# Substitutions in a nanobody directed at ribosomal protein uL22

The target was the bacterial large ribosomal subunit protein uL22.

Target sequence: MDITSRSNSVKHSPKKLRKVANCVRGLNVNKALSSLRHMDEKGAEIIEKTLSSAIANAGNTEGFNKDMNEVKVKIITVDEGPAQKRFRARAQGRANRIKKRTSHLKIIIG

Starting nanobody, numbered sequentially: QVQLVESGGGLVQPGRSLRLSCAASGYTSRVDYMAWYRQAPGKQRELVASILLLGSTHYADSVKGRFTISRDNGKNTVYLQMNSLKPEDTAVYYCNVDLNAYWGQGTQVTVSS

The predicted pose of the binder on its target:
């Protein structure tokens, strides 16, 4: 039985988040959590929180019988979310646009 | 190896309070998932409450507002504060650590006049 957790519209770029996701894909969840806790990156904090939520969801799911030692990060995907454009005023009348990227994170454990 | 020590059970009158403790030892790292389950005679074991390392909690509907789960991460210890106890809360309470991996021996809670 597979358990899903999502974090949508995360204010962290898909490229940065995928770098961390690739480090934990396929790992046992205990090993994944340990690795994430030792990384000094915002992306690791985001993925740790979502992974911990998946573990809580598993505990709340009737019929989920695996113990944590048997559970792996089966799927972890990062999709591009909505981007936010901002303007900064400049001398001489033109505004600069700044694009802030977001991500949709999905974790499936099992 | 991993050992779980539960304490705090007993016999109390309806409306009173008890606090359960479960200390986990034998771990080399911090525990993420800690929970309390209970099993009444003739019934299946049910989740009462769970707590994650970062503090997020979940409660069964039957205990919301009356029970509070908490943890001391430095001691790998989970607590269950049980207020406004009812006869329906009578059960053996089990500590679970690492989602179904390790179980305590259970502590009896009896609520009876």
């Amino acid at each position: 039985m597979d358990i899903t957790s999502r974090s949508n519209s995360v204010k962290h770029s898909p490229k940065k988040l995928r770098k961390v996701a690739n480090c934990v894909r396929g790992l046992n969840v205990n090993k994944a959590l340990s690795s994430l806790r030792h990384m000094d990156e915002k992306g690791a904090e985001i993925i740790e929180k979502t992974l911990s939520s998946a573990i809580a969801n598993a505990g709340n799911t009737e019929g989920f019988n695996k113990d944590m030692n048997e559970v792996k990060v089966k799927i972890i995907t990062v999709d591009e979310g909505p981007a936010q454009k901002r303007f900064r005023a400049r001398a001489q009348g033109r505004a600069n646009r700044i694009k802030k990227r977001t991500s949709h994170l999905k974790i499936i454990i099992g | 190896q991993v050992q779980l020590v539960e304490s705090g059970g007993g016999l109390v009158q309806p409306g009173r309070s008890l606090r359960l403790s479960c200390a986990a030892s034998g771990y080399t790292s911090r525990v993420d998932y800690m929970a309390w389950y209970r099993q009444a005679p003739g019934k299946q074991r049910e989740l009462v409450a769970s707590i994650l390392l970062l503090g997020s909690t979940h409660y069964a509907d039957s205990v919301k507002g009356r029970f509070t789960i908490s943890r001391d991460n430095g001691k790998n210890t989970v607590y269950l504060q049980m207020n406004s106890l009812k006869p329906e809360d009578t059960a053996v309470y089990y500590c679970n650590v690492d989602l179904n991996a390790y179980w305590g021996q259970g502590t009896q809670v009896t609520v009876s006049s």

All structures and effects on binding described here came from computational prediction rather than laboratory measurement.

## 1. Positions 53 and 99

Given tyrosine in place of Leu53 (CDR2) and tryptophan in place of Leu99 (CDR3), binding was expected to diminish relative to the starting nanobody. Leu53 had rested against the target's Arg37, while Leu99 lay among its Ile55, Ala58, Phe64 and Met68. The design could not be placed reliably, although tryptophan may have been too bulky for that hydrophobic cluster.

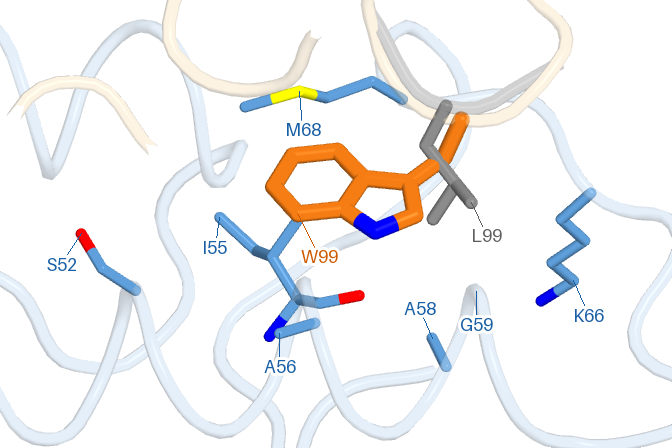
Tryptophan (orange) in place of Leu99 (gray), overlaid on the earlier pose near target Ile55, Ala58 and Met68 (blue). These views use one predicted model apiece and draw its polar contacts as dashes; the text follows the consensus of the predictions, so the two can differ.

## 2. Positions 30 and 33

Tyrosine in place of Arg30 and lysine in place of Tyr33, both in CDR1, gave poorer predicted binding than the current lead, still the starting sequence. Arg30 had only grazed the target's Arg37, whereas Tyr33 packed against target Ile55. No dependable pose emerged, but a charged lysine would plausibly cover isoleucine less well than an aromatic ring.

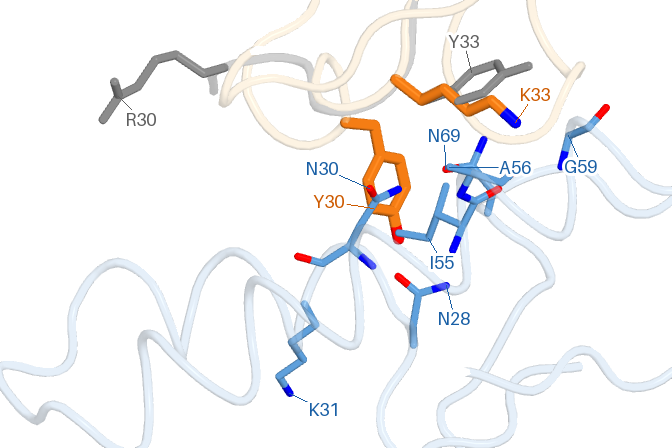
Tyrosine at 30 and lysine at 33, overlaid on the earlier pose near target Asn30 and Ile55.

## 3. Positions 53 and 54

The design with phenylalanine in place of Leu53 and isoleucine in place of Leu54 was predicted to bind more weakly than the current lead. These CDR2 leucines had respectively packed on target Arg37 and brushed target Glu48. Both substitutions changed shape while preserving hydrophobicity, and with the new pose uncertain, the contacts did not explain the decline.

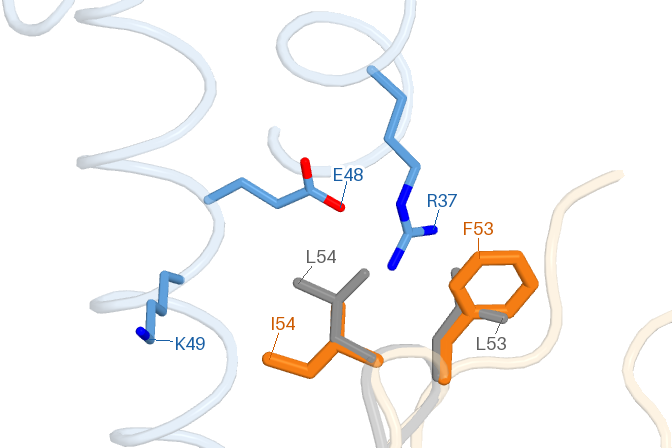
Phenylalanine at 53 and isoleucine at 54, overlaid on the earlier pose near target Arg37 and Glu48.

## 4. Positions 54 and 98

With tryptophan in place of Leu54 and glycine in place of Asp98 (CDR3), the modelled complex was likely tighter, and this design became the current lead. Whereas Leu54 had scarcely reached the target, Trp54 lay against its Ser34, Arg37 and His38, a surface suited to a broad ring. Asp98 had packed on target Met68; Gly98 instead formed a backbone-to-backbone hydrogen bond with it, perhaps because losing the side chain allowed a closer approach.

Elsewhere, binder Tyr33 gained packing on Met68, and framework residues Tyr37 and Gln44 gained hydrogen bonds to the target's Gly59 backbone and Glu62, respectively. Binder Leu53 lost its contact with Arg37. Neither substitution could be credited alone.

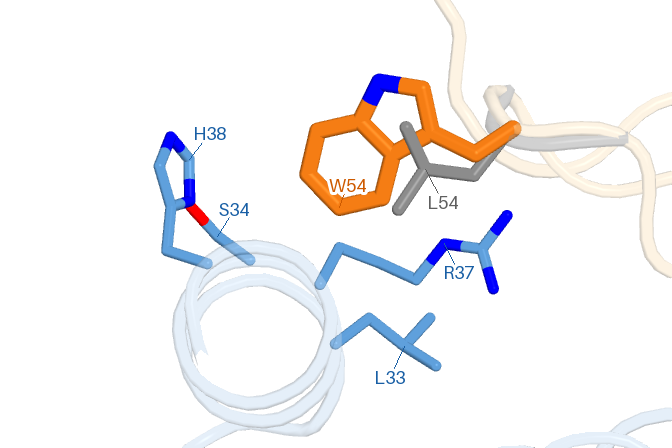
Tryptophan in place of Leu54 near target Ser34, Arg37 and His38, with the old binder overlaid on the new pose.

## 5. Positions 32 and 56

After alanine was put in place of Asp32 (CDR1) and aspartate in place of Ser56 (CDR2), the nanobody was predicted to hold the target far more loosely. Asp32 had bridged to target Arg37 in the starting complex, but in the current lead only skimmed target Asn30, Leu33 and Met68. Ser56 had hydrogen-bonded to target Glu48, which would probably repel an aspartate, though no reliable pose was available to confirm this.

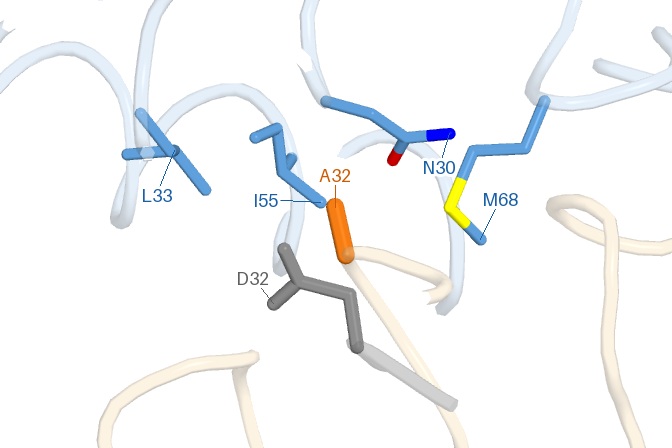
Alanine in place of Asp32, near target Asn30, Leu33 and Met68.

## 6. Positions 27 and 99

Given arginine in place of Tyr27 (CDR1) and phenylalanine in place of Leu99, the model expected greatly diminished binding. Tyr27 had been marginal, just reaching target Asn69, while Leu99 packed on target Ile55, Asp67 and Met68. The new pose was unresolved, but a rigid ring might fit poorly where a branched leucine had sat.

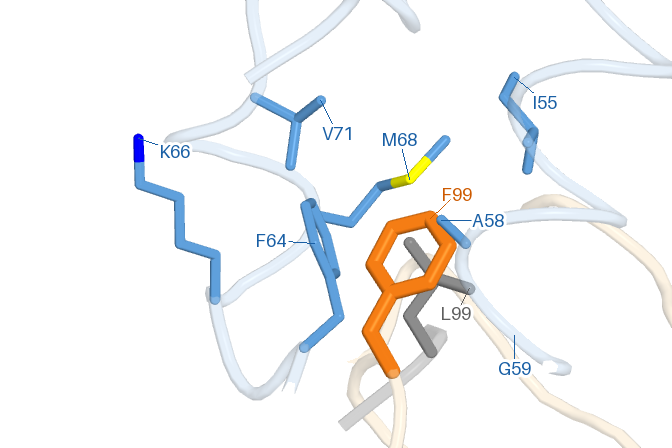
Phenylalanine in place of Leu99, among target Ile55, Phe64 and Met68.

## 7. Positions 50 and 99

Asparagine in place of Ser50 (CDR2), together with phenylalanine in place of Leu99, led to much poorer predicted binding. Ser50 had made only glancing contact with target Ala56, and again no convincing pose was found. Every design with an aromatic residue at 99 had now lost ground, suggesting a shape restriction, although each carried a second substitution.

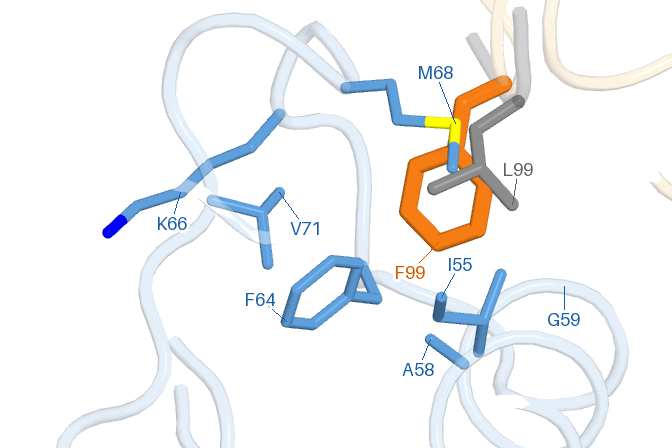
Phenylalanine in place of Leu99, near target Ile55, Ala58, Phe64 and Met68.

## 8. Positions 32 and 54

The design with glutamate in place of Asp32 and phenylalanine in place of Trp54 was predicted to bind more tightly, and it became the current lead. Where Asp32 had made only light contacts, Glu32 packed on target Leu33 and Met68 and formed a salt bridge with target Arg37. Its extra methylene presumably supplied both reach and nonpolar surface. Phe54 kept the packing on Arg37 but gave up Ser34 and His38, so those contacts appeared dispensable in this combination.

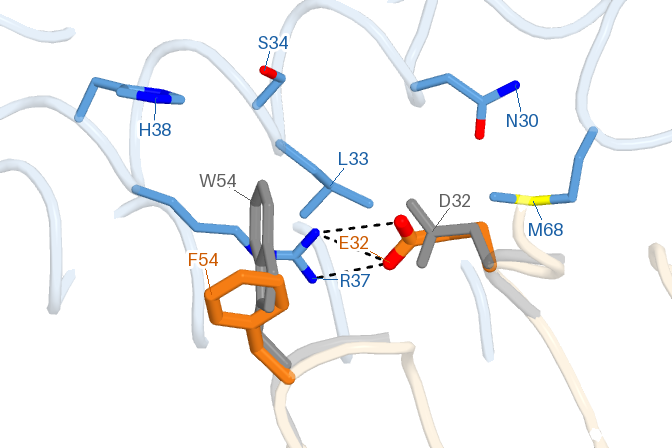
Glutamate at 32 and phenylalanine at 54, near target Leu33, Arg37 and Met68.

## 9. Positions 56 and 101

With threonine in place of Ser56 and arginine in place of Ala101 (CDR3), the modelled complex was likely tighter again, and both substitutions entered the current lead. Ser56 had by then been only loosely touching target Glu48 and Ser52, whereas Thr56 hydrogen-bonded to Glu48. Arg101 preserved alanine's packing on target Asp67 and added a salt bridge. Each thus offered a partner to an acidic side chain, which together may have outweighed the loss of binder Leu99's contact with Ile55.

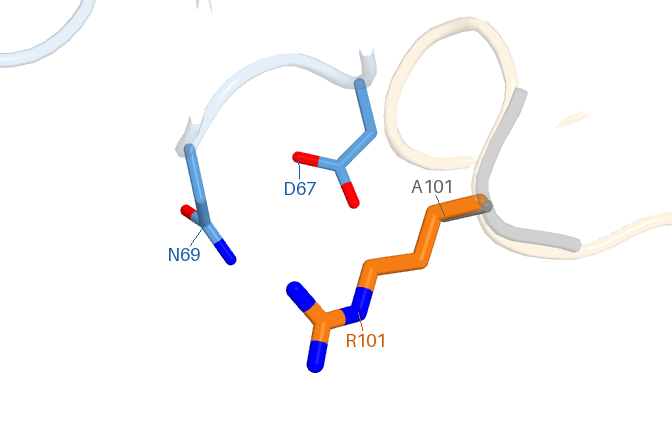
Arginine in place of Ala101, near target Asp67 and Asn69.

## 10. Positions 32 and 101

After proline was put in place of Glu32 and glutamine in place of Arg101, the predicted hold on the target was far looser. Pro32 packed on target Asn30 and Met68 but lacked glutamate's contacts with Leu33 and Arg37. Gln101 still packed on target Asp67, though with a hydrogen bond replacing the salt bridge. Binder Gln44 also lost its bond to Glu62. Removing both charge pairs was a likely cause of the decline.

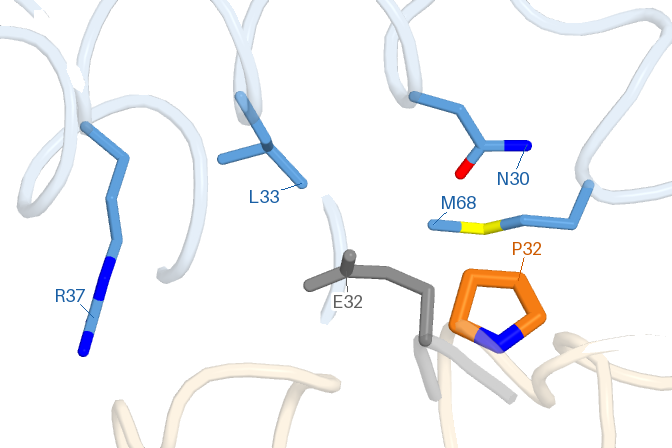
Proline in place of Glu32, near target Asn30, Leu33, Arg37 and Met68.

## 11. Positions 32 and 50

Given leucine in place of Glu32 and glutamate in place of Ser50, binding was expected to fall sharply. The design had no trustworthy pose. Leucine might preserve packing on target Leu33 and Met68 but could not pair with Arg37, while glutamate may have put an unpartnered charge where serine had grazed target Ala56.

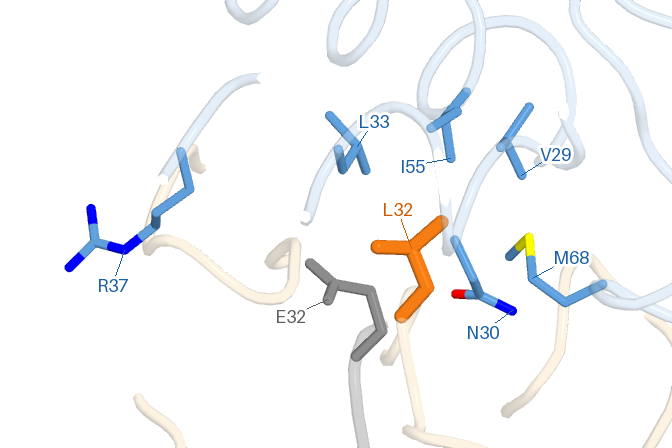
Leucine in place of Glu32, near target Leu33, Arg37 and Met68.

## 12. Positions 52 and 100

Isoleucine in place of Leu52 (CDR2) and aspartate in place of Asn100 (CDR3) gave much poorer predicted binding. Leu52 had packed on target Leu33 and Ser52. Asn100 had lain against target Asn65 and Lys66, hydrogen-bonding to the backbone of Phe64 and Lys66 in the same loop. The design could not be positioned with confidence, but aspartate lacks the amide that can donate to backbone carbonyls, and isoleucine's earlier branching might also have disturbed packing.

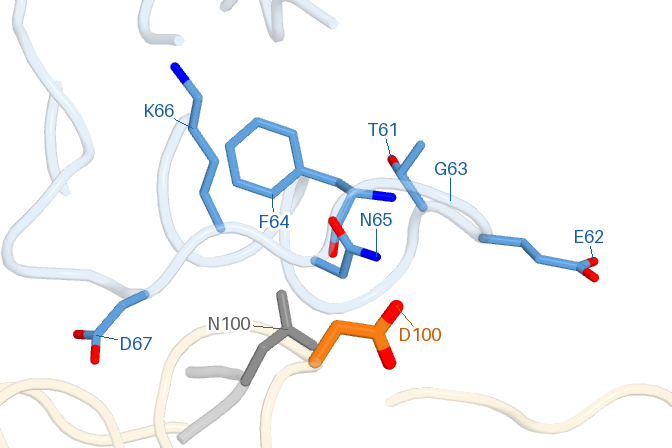
Aspartate in place of Asn100, beside target Phe64, Asn65 and Lys66.

## 13. Positions 98 and 99

The design with methionine in place of Gly98 and lysine in place of Leu99 was predicted to bind far more weakly than the current lead. The pose shifted, and Met98 packed on target Ile55 and Met68 without glycine's backbone bond. Lys99 only brushed target Asp67, whereas leucine had packed on Phe64, Asp67 and Met68. Binder Tyr33 lost its packing on Ile55 and Met68, and binder Tyr37 its packing on Gly59. Added bulk and charge may together have displaced the nanobody from this hydrophobic patch.

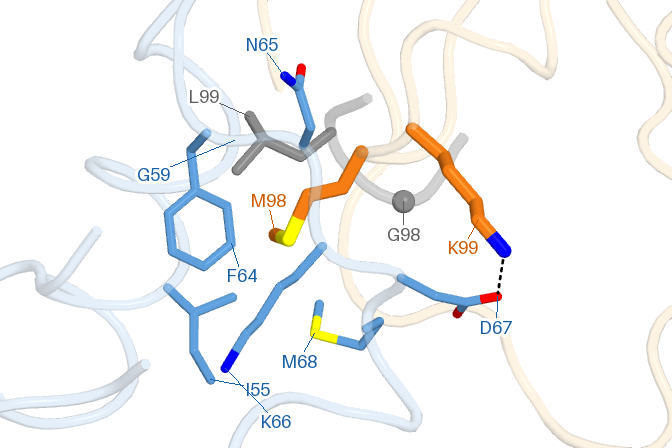
Methionine at 98 and lysine at 99 near target Ile55, Asp67 and Met68, with the old binder overlaid on the new pose.

## 14. Positions 52 and 54

With tyrosine in place of Leu52 and aspartate in place of Phe54, the modelled complex was likely much looser. No credible pose was obtained. Tyrosine may have crowded target Leu33 and Ser52, where leucine had fitted. Aspartate, although opposite in charge to target Arg37, removed the ring that had packed against it.

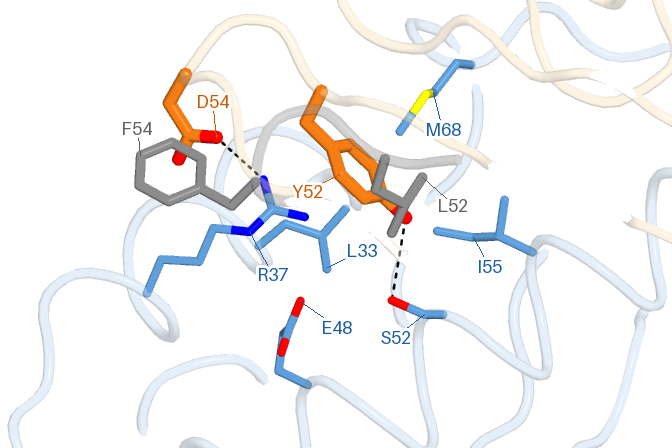
Tyrosine at 52 and aspartate at 54, near target Leu33, Arg37 and Ser52.

## 15. Positions 32 and 101

After serine was put in place of Glu32 and tyrosine in place of Arg101, the nanobody was predicted to grip the target far less firmly. Its placement was uncertain, but neither neutral residue could reproduce the salt bridges to target Arg37 and Asp67, consistent with design 10.

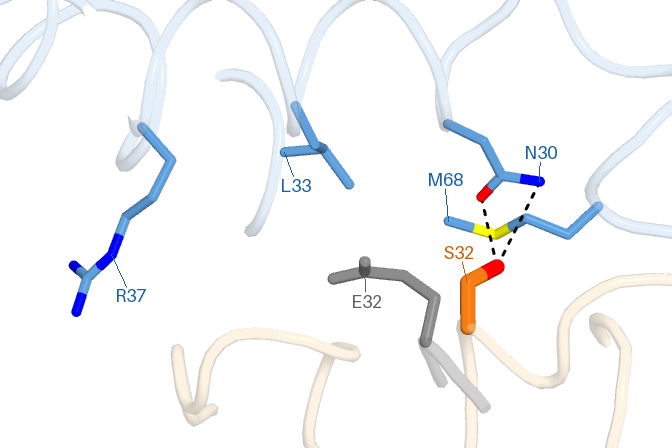
Serine in place of Glu32, near target Leu33, Arg37 and Met68.

## 16. Positions 30 and 32

Given alanine in place of Arg30 and proline in place of Glu32, the model expected diminished binding. Neither arginine nor alanine at binder position 30 contacted the target consistently. Pro32 packed only on target Asn30, forfeiting Leu33, Met68 and the Arg37 salt bridge, and so was the likelier cause. The decline was smaller than in design 10, perhaps because Arg101 remained.

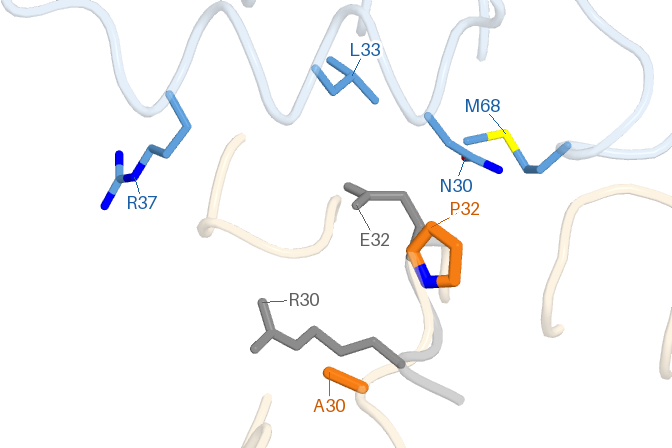
Alanine at 30 and proline at 32, near target Asn30, Leu33, Arg37 and Met68.

## What the target asked of a binder

The best design overall was design 9, which carried Glu32, Phe54, Thr56, Gly98 and Arg101. It was predicted to bind far better than the starting nanobody, with moderate confidence in the interface.

Final sequence: QVQLVESGGGLVQPGRSLRLSCAASGYTSRVEYMAWYRQAPGKQRELVASILLFGTTHYADSVKGRFTISRDNGKNTVYLQMNSLKPEDTAVYYCNVGLNRYWGQGTQVTVSS

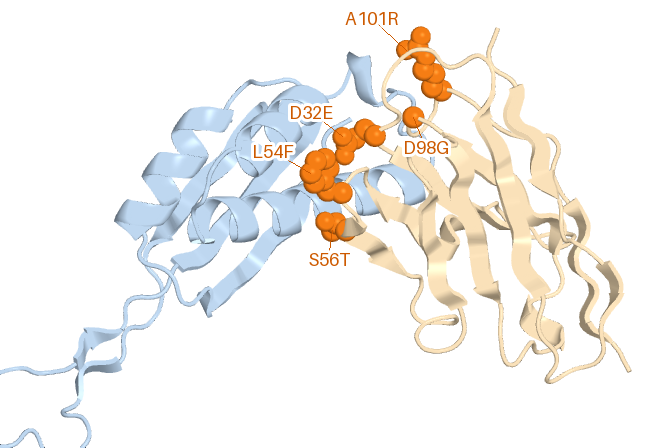
The final complex, with the target pale blue, the binder pale orange and the substituted side chains as orange spheres.

On the target's helical surface, the predictions favored glutamate at binder position 32 to pair with Arg37, an aromatic ring at 54 to pack against that arginine, and a small hydroxyl residue at 56 for Glu48. Binder Tyr33 covered target Ile55 and Met68, and binder Leu52 covered target Leu33 and Ser52. The unchanged binder residues Tyr37, Gln44, Leu47 and His58 extended the interface across target Ala56, Gly59, Asn60 and Glu62.

Along the target's loop and adjoining Met68, the predictions favored glycine at 98 for backbone bonding, leucine at 99 for hydrophobic packing, asparagine at 100 for bonds to the loop backbone, and arginine at 101 opposite Asp67.

Because substitutions were always made in pairs, individual preferences remained inferences. With that caveat, the predictions argued against neutral residues at 32, replacing Leu52 or Arg101, aromatic rings at 53 or 99, lysine at 33 or 99, larger polar residues at 50, methionine at 98, and aspartate at 54, 56 or 100.